Designing a minibinder for the ADF-H domain of Drebrin-like protein A

Target, the ADF-H domain of Xenopus laevis Drebrin-like protein A: SVNLSKNGAALQGAYKDVLDEKTKTDWALYTYEGNSNDIRLAETGDGGLEELVEELSSGKVMYAFCRVKDPNSGLPKFVLVNWTGEGVKDARKGACANHVSTMANFLKGAHVTINARAEEDVEPESIMEKVA

Starting binder, 88 residues: SSDEEAVAAAEAQLEIMRERQREAQKLLRQPGAPPEERQIIRADLRRQYLRAKILLERVDDPEARADAMEIFEEREEIYERIMARLQQ

Predicted complex (target, then binder):
Amino acid sequence: SVNLSKNGAALQGAYKDVLDEKTKTDWALYTYEGNSNDIRLAETGDGGLEELVEELSSGKVMYAFCRVKDPNSGLPKFVLVNWTGEGVKDARKGACANHVSTMANFLKGAHVTINARAEEDVEPESIMEKVA
Amino acid sequence: SSDEEAVAAAEAQLEIMRERQREAQKLLRQPGAPPEERQIIRADLRRQYLRAKILLERVDDPEARADAMEIFEEREEIYERIMARLQQ
Repeated sequence: SVNLSKNGAALQGAYKDVLDEKTKTDWALYTYEGNSNDIRLAETGDGGLEELVEELSSGKVMYAFCRVKDPNSGLPKFVLVNWTGEGVKDARKGACANHVSTMANFLKGAHVTINARAEEDVEPESIMEKVA
Repeated sequence: SSDEEAVAAAEAQLEIMRERQREAQKLLRQPGAPPEERQIIRADLRRQYLRAKILLERVDDPEARADAMEIFEEREEIYERIMARLQQ
């Protein structure tokens, strides 16, 4: 099963930073240690969706939690991206698919969830249309 | 030990790559980067990429090298994308 405990302090710290509007951090990106079930923090940033999508890897299964500004209300909204790179082997895709609900429960509070396999699935403009 | 120093140097260089790539991507998202600035960015990113490869070769411990190599491969994928953008 997926392990969120091994690196738990870093994982939870990044998630809390994204939730907190007072921090600059507006996205956190999670992945696995090698081919294990251990989740590690891959990156964080403050440059929004345009910055985040540049960190997605075609060879990895990744999970991103992002704070964006609702263009209509001006209030923060949260996006969860479940990313499965096109280069990930089918067996690995199947194994990691079992982890999606656990990751969603860890990264709770998303107003929008995106399941993505390629760059066209994560274009910032398309994501923002779903937030609005 | 010298292997601890090699690991620390490789990790520090991977962080430099990360920071420089992030700055380059921020600039490239803005219109109008002049040709001289693009050439400076290209040269700097290439320098940091090549230095990271050299430093990783000095890591002897297989587990530490595998860990550092995983991070390097993520940075290498991003490096290749930025270099393609700079070429247009």

The site is largely acidic. The target presents Glu50, Glu51, Glu54 and Glu55 on a helical stretch and Glu43 on a strand, alongside the basic Arg40 and Lys60 and a loop carrying Leu56, Ser57 and Ser58. The starting binder meets it with Arg18, Arg22, Gln25 and Arg29 from helix 1, and Glu70, Glu74, Arg75, Glu77, Ile78, Arg81 and Arg85 from helix 3.

All structures and binding outcomes here are computed, not measured. Each design mutates the best binder so far, called the reference, and is compared with it.

Q25L/R75F is computed to bind the target far more weakly. In the reference, binder Gln25 rests against target Glu54, and binder Arg75 forms salt bridges with target Glu43 and Glu55. The mutant cannot be placed reliably on the target. Hydrophobic side chains probably suit these carboxylates poorly, though neither mutation is tested alone. The starting binder remains the reference.

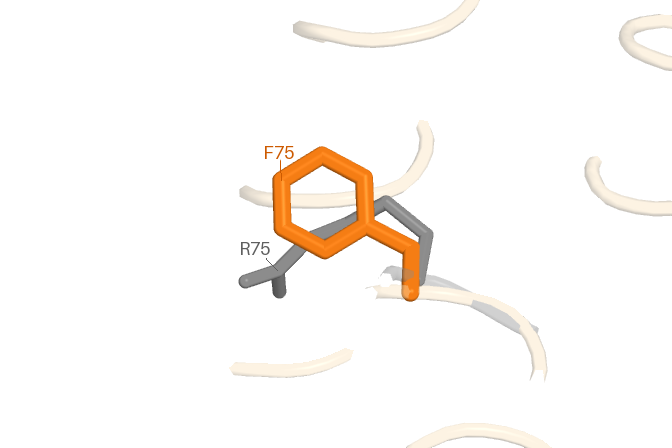
R75F with the reference overlaid on the new pose; close-ups show the old side chain in gray, the new one in orange and any target residues in blue. In every panel, a dashed line is a polar contact in that particular model; the text follows the consensus of the predictions, so the two can differ.

For the E70D design, predicted affinity rises. Like the glutamate before it, binder Asp70 hydrogen-bonds to the backbone of target Gly34 and pairs with target Arg40 and Lys60, and it adds a backbone hydrogen bond with that lysine. The shorter acid may fit more snugly in this setting, although contacts shift elsewhere too, with binder Arg75 letting go of target Glu43. This design becomes the reference.

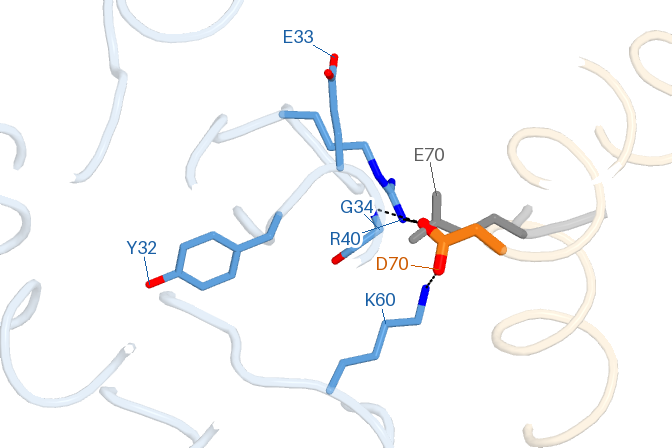
E70D beside target Glu33, Gly34, Arg40 and Lys60.

S2P/E74D makes for a worse predicted binder. Binder position 2 has no lasting contact with the target before or after. Binder Asp74 keeps the salt bridges to target Arg40 and Lys60 but stops packing against the lysine, and binder Asp70 loses its links to target Gly34 and Lys60. A looser grip on this patch may be the cause, but an effect of the proline cannot be excluded. The design is set aside.

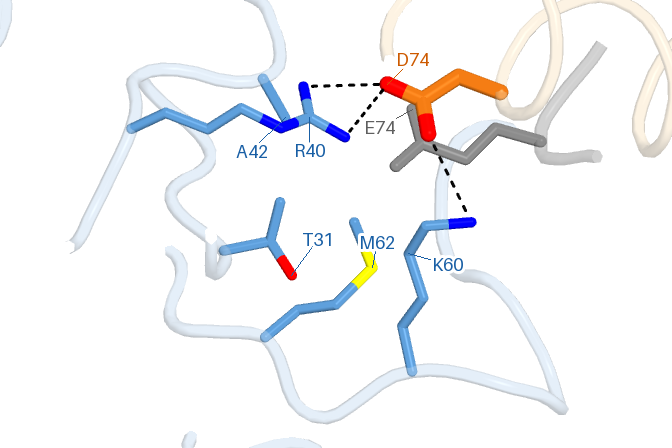
E74D beside target Arg40, Ala42, Lys60 and Met62.

If you make R22Q, modelled binding goes down sharply. Binder Arg22 lies against target Trp27 and Glu51 and forms salt bridges with target Glu43, Glu51 and Glu55. With glutamine, no dependable complex emerges. A shorter, neutral side chain presumably cannot tie the acids of the strand and helix together, so the arginine stays.

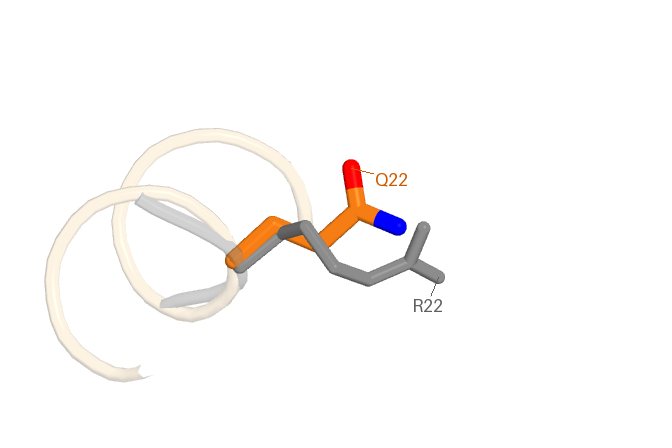
R22Q, with the reference overlaid on the new pose.

The predicted change in binding for E74D/I78V is a slight increase. Binder Asp74 again keeps its salt bridges while giving up packing against target Lys60. Binder Ile78 leaned on target Glu55, whereas valine only grazes target Glu54 and Glu55. On helix 1, binder Arg18 gains a hydrogen bond to the backbone of target Thr44, and binder Gln25 one to target Glu54. Since E74D fared worse with a different partner, the valine may be what helps, perhaps by crowding the acids less. Both mutations enter the reference.

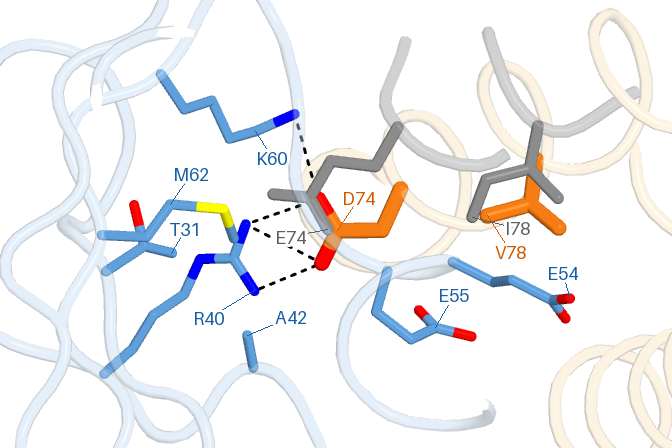
E74D/I78V beside target Arg40, Glu54, Glu55 and Lys60.

Q30E/A43E/I54E/E77S leaves computed binding essentially unaltered. The first three mutations lie in a binder loop and helix 2, without steady target contacts. Binder Ser77 keeps the glutamate's hydrogen bond to target Ser57 but loses the packing there and the salt bridge to target Lys60. Those contacts may be dispensable, or offset by new ones that binder Asp70 makes. The reference is unchanged.

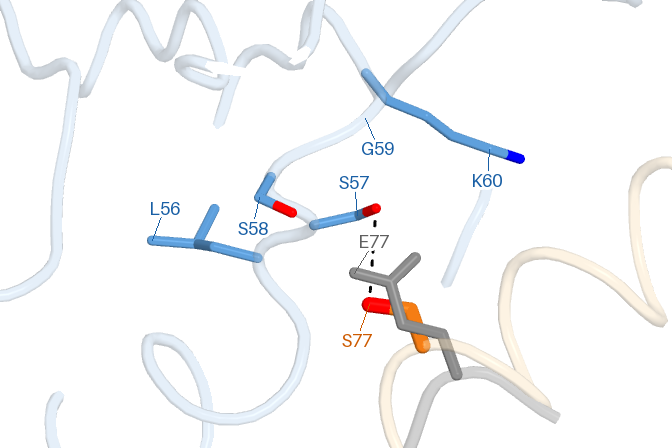
E77S beside target Leu56, Ser57, Ser58 and Lys60.

For E37R/R38K/D60K/R81K, predicted affinity rises slightly. Of these binder positions only 81 touches the target: arginine hydrogen-bonded to the backbone of target Glu54, and lysine reaches the backbone of target Leu56 instead. E37R and D60K also make the binder more positive, which could favor an acidic site from a distance. The effects cannot be separated, and all four mutations are carried forward.

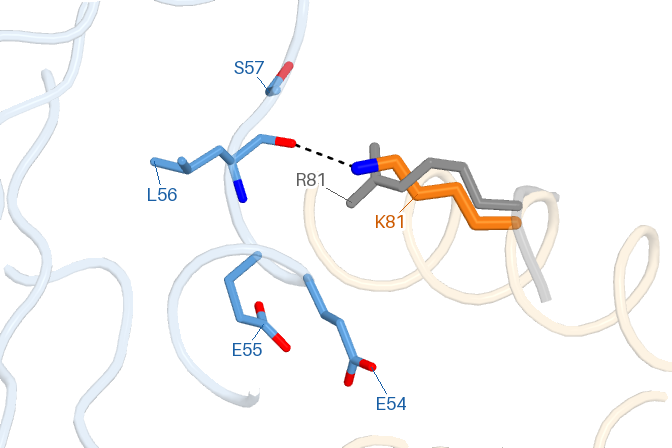
R81K beside target Glu54, Glu55, Leu56 and Ser57.

R18N is expected to make a far worse binder. Binder Arg18 both packs against target Glu43 and pairs with its charge, and the asparagine design finds no convincing position on the target. Asparagine likely lacks the reach and charge this pairing needs. The mutation is dropped.

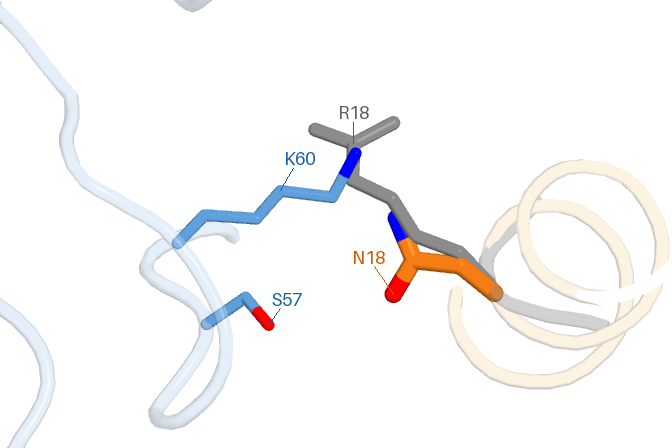
R18N with target Ser57 and Lys60, the reference overlaid on the new pose.

If you make E77Y/R85N, predicted binding goes down. Binder Tyr77 still lies against target Ser57 and finds the backbone of target Leu56, but gives up the hydrogen bonds to target Ser57 and Ser58 and the salt bridge to target Lys60. Binder Lys81 loses its own bond to target Leu56. Binder Asn85 makes no stable contact where arginine paired with target Glu54. Either mutation could account for the decline, and neither is kept.

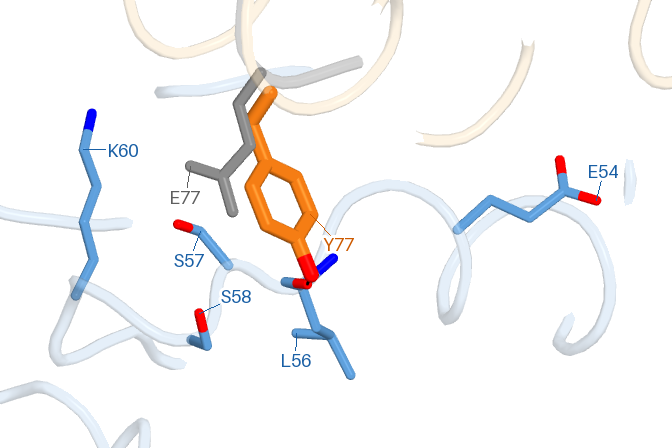
E77Y beside target Leu56, Ser57, Ser58 and Lys60.

The modelled change for R37L/A43E/E77D/V78I is a decrease in binding. The two helix 2 mutations make no steady target contact, though they lower the binder's net charge. Binder Asp77 holds on to target Ser57 and Lys60 but misses the backbone of target Ser58, and binder Ile78 again presses on target Glu55. That added packing brings no net benefit, consistent with a preference for valine, but the other mutations blur the comparison. The reference stands.

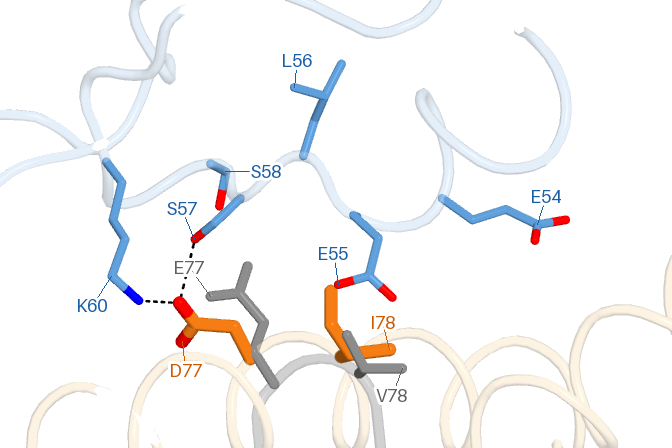
E77D/V78I beside target Glu55, Ser57, Ser58 and Lys60.

E80R is computed to bind about as well as the reference. Neither side chain at this helix 3 position engages the target. Elsewhere, binder Arg29 gains a salt bridge to target Glu51 while binder Glu77 loses one to target Lys60. Extra positive charge apparently does not help just anywhere, and the mutation is not adopted.

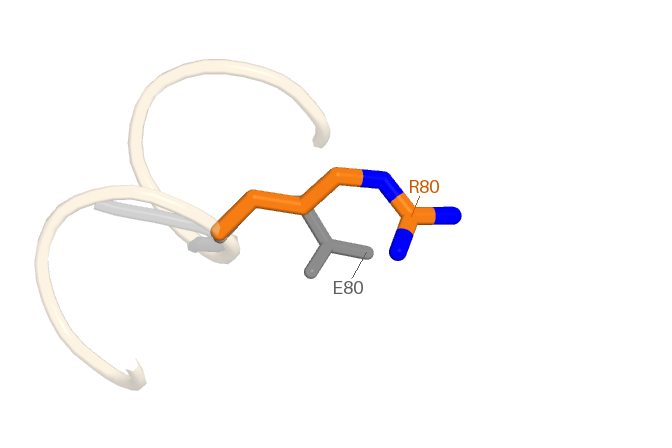
Close-up of E80R on the binder.

For R18N/R22K/E77H/K81F, predicted affinity falls steeply, and the complex is too uncertain to assign new contacts. The design replaces both binder arginines that pair with target Glu43, along with the residues that hydrogen-bond to the target's Leu56 to Ser58 loop. R18N alone already does comparable damage, so this says little about the other three mutations, including whether lysine can serve at binder position 22. None is retained.

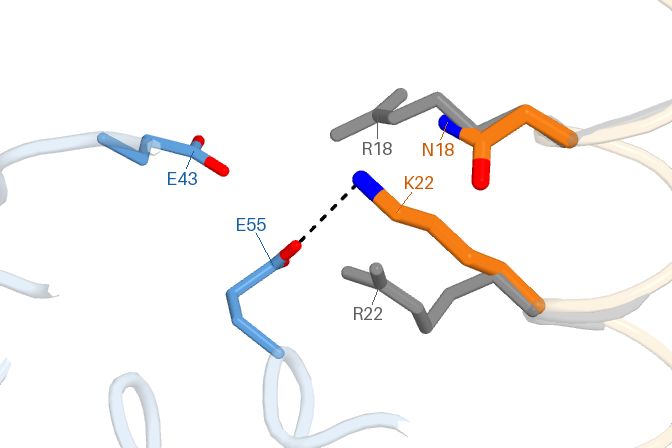
R18N/R22K with target Glu43 and Glu55, the reference overlaid on the new pose.

Q25H/D74E makes for a worse binder in the prediction. Binder His25 keeps the glutamine's packing against target Glu54 and adds a hydrogen bond to it. Binder Glu74 keeps its salt bridges and regains packing against target Lys60, which now pairs with binder Asp70 in place of binder Glu77. These contacts look no poorer and do not explain the result. Both mutations are discarded.

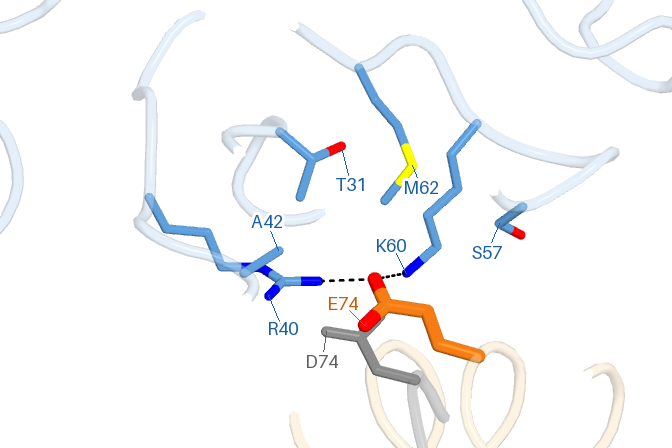
D74E beside target Arg40, Ser57, Lys60 and Met62.

If you make Q25G, computed binding goes down. Binder Gln25 rests on target Glu54, which glycine hardly reaches, and across the interface binder Asp70 loses its hydrogen bond to target Gly34 and its packing against target Arg40. The missing side chain and glycine's poor helix propensity are both plausible causes. Glutamine stays.

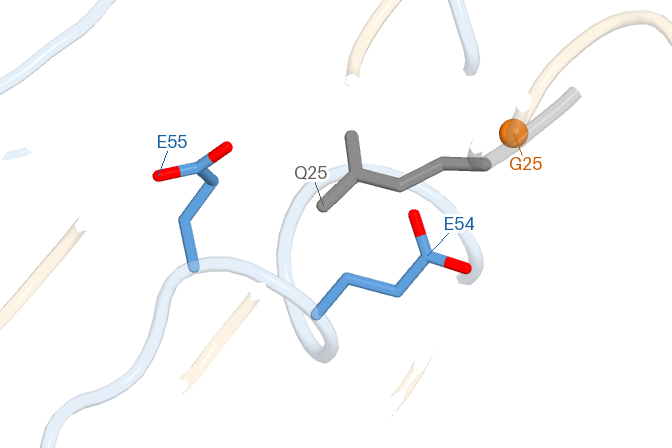
Q25G beside target Glu54 and Glu55.

The predicted effect of E77V/V78I is a decrease in binding. Binder Val77 only brushes target Ser57, and its side chain cannot replace the glutamate's hydrogen bonds to that loop or its salt bridge to target Lys60. Binder Ile78 restores packing against target Glu55. Lost polar contacts, the bulkier isoleucine or both may be responsible. The reference is kept.

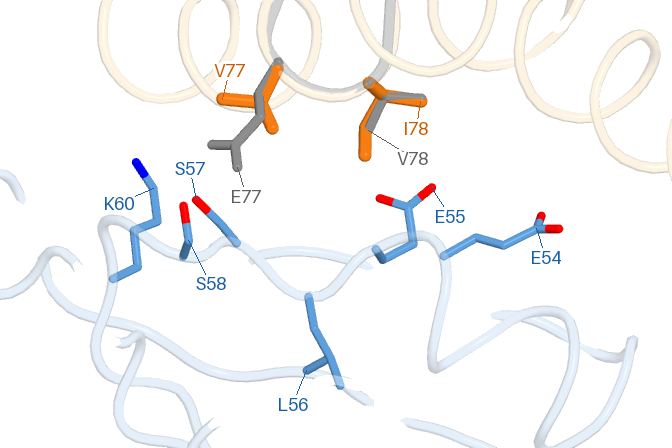
E77V/V78I beside target Glu55, Ser57, Ser58 and Lys60.

D70E gives roughly unaltered computed binding. Binder Glu70 keeps the aspartate's contacts with target Gly34 and Arg40 and also lies against target Glu33. The earlier advantage of aspartate thus seems to depend on context, perhaps because in this reference it no longer engages target Lys60. The reference retains aspartate.

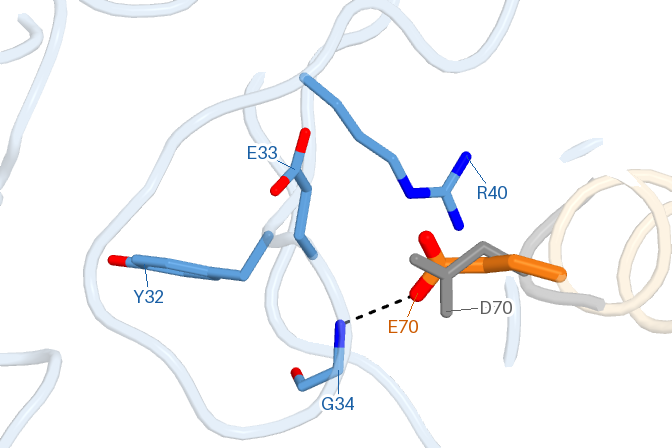
D70E beside target Tyr32, Glu33, Gly34 and Arg40.

For R18D/Q25S/R29H/D67Y, expected affinity falls a long way, with no trustworthy placement on the target. In the reference, binder Arg18 pairs with target Glu43, binder Gln25 and Arg29 engage target Glu54, and the latter also rests on target Glu50. D67Y removes a binder acid close to target Glu33, but any relief of repulsion is probably swamped by stripping helix 1 of its partners for the target's acids. The design is rejected.

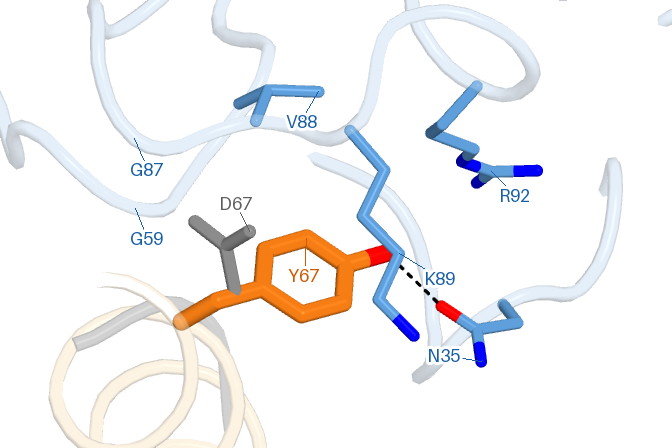
D67Y with target Asn35, Gly59, Lys89 and Arg92, the reference overlaid on the new pose.

R18E makes for a far worse predicted binder, again without a well-defined complex. It puts a negative charge where binder Arg18 formed a salt bridge with target Glu43. Repulsion may contribute, but neutral asparagine is also very damaging, so losing the arginine appears to be enough. The mutation is not kept.

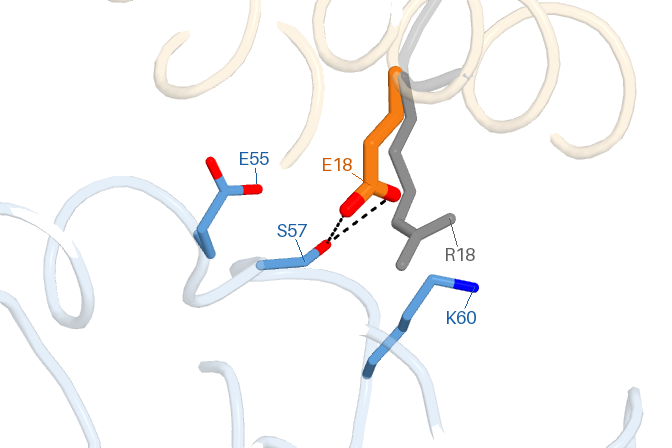
R18E with target Glu55, Ser57 and Lys60, the reference overlaid on the new pose.

The best design overall carries E37R/R38K/D60K/E70D/E74D/I78V/R81K. Its interface is modelled with confidence, and it is predicted to bind far better than the starting binder.

Final sequence: SSDEEAVAAAEAQLEIMRERQREAQKLLRQPGAPPERKQIIRADLRRQYLRAKILLERVKDPEARADAMDIFEDREEVYEKIMARLQQ

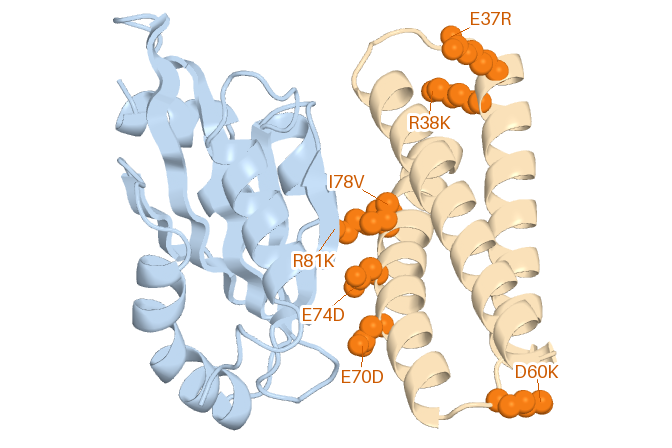
The final complex, with the target pale blue, the binder pale orange and side chains that differ from the start as orange spheres.

For this target, the predictions favor long, positive side chains on binder helix 1 facing the acidic patch. The clearest cases are binder Arg18, against target Glu43, and binder Arg22, between target Glu43 and Glu51, where every single replacement tried is very costly. Binder position 25 does better with glutamine resting on target Glu54 than with glycine. Binder Arg29, Arg75 and Arg85 add salt bridges to target Glu54 or Glu55 and look worth keeping, though they are mutated only in combinations.

On binder helix 3, the predictions favor a mostly polar face. Acids at binder positions 70 and 74 meet the patch around target Arg40 and Lys60, with the choice between aspartate and glutamate depending on the surrounding sequence. The best design uses binder Glu77 and Lys81 to hydrogen-bond to the target's Leu56 to Ser58 loop, and a small valine at binder position 78; serine also appears tolerated at 77. Avoid neutralizing or reversing the helix 1 arginines at the interface and placing glycine at binder position 25, and be wary of trading polar contacts for hydrophobic or aromatic side chains, since every design that does so is predicted to bind less well.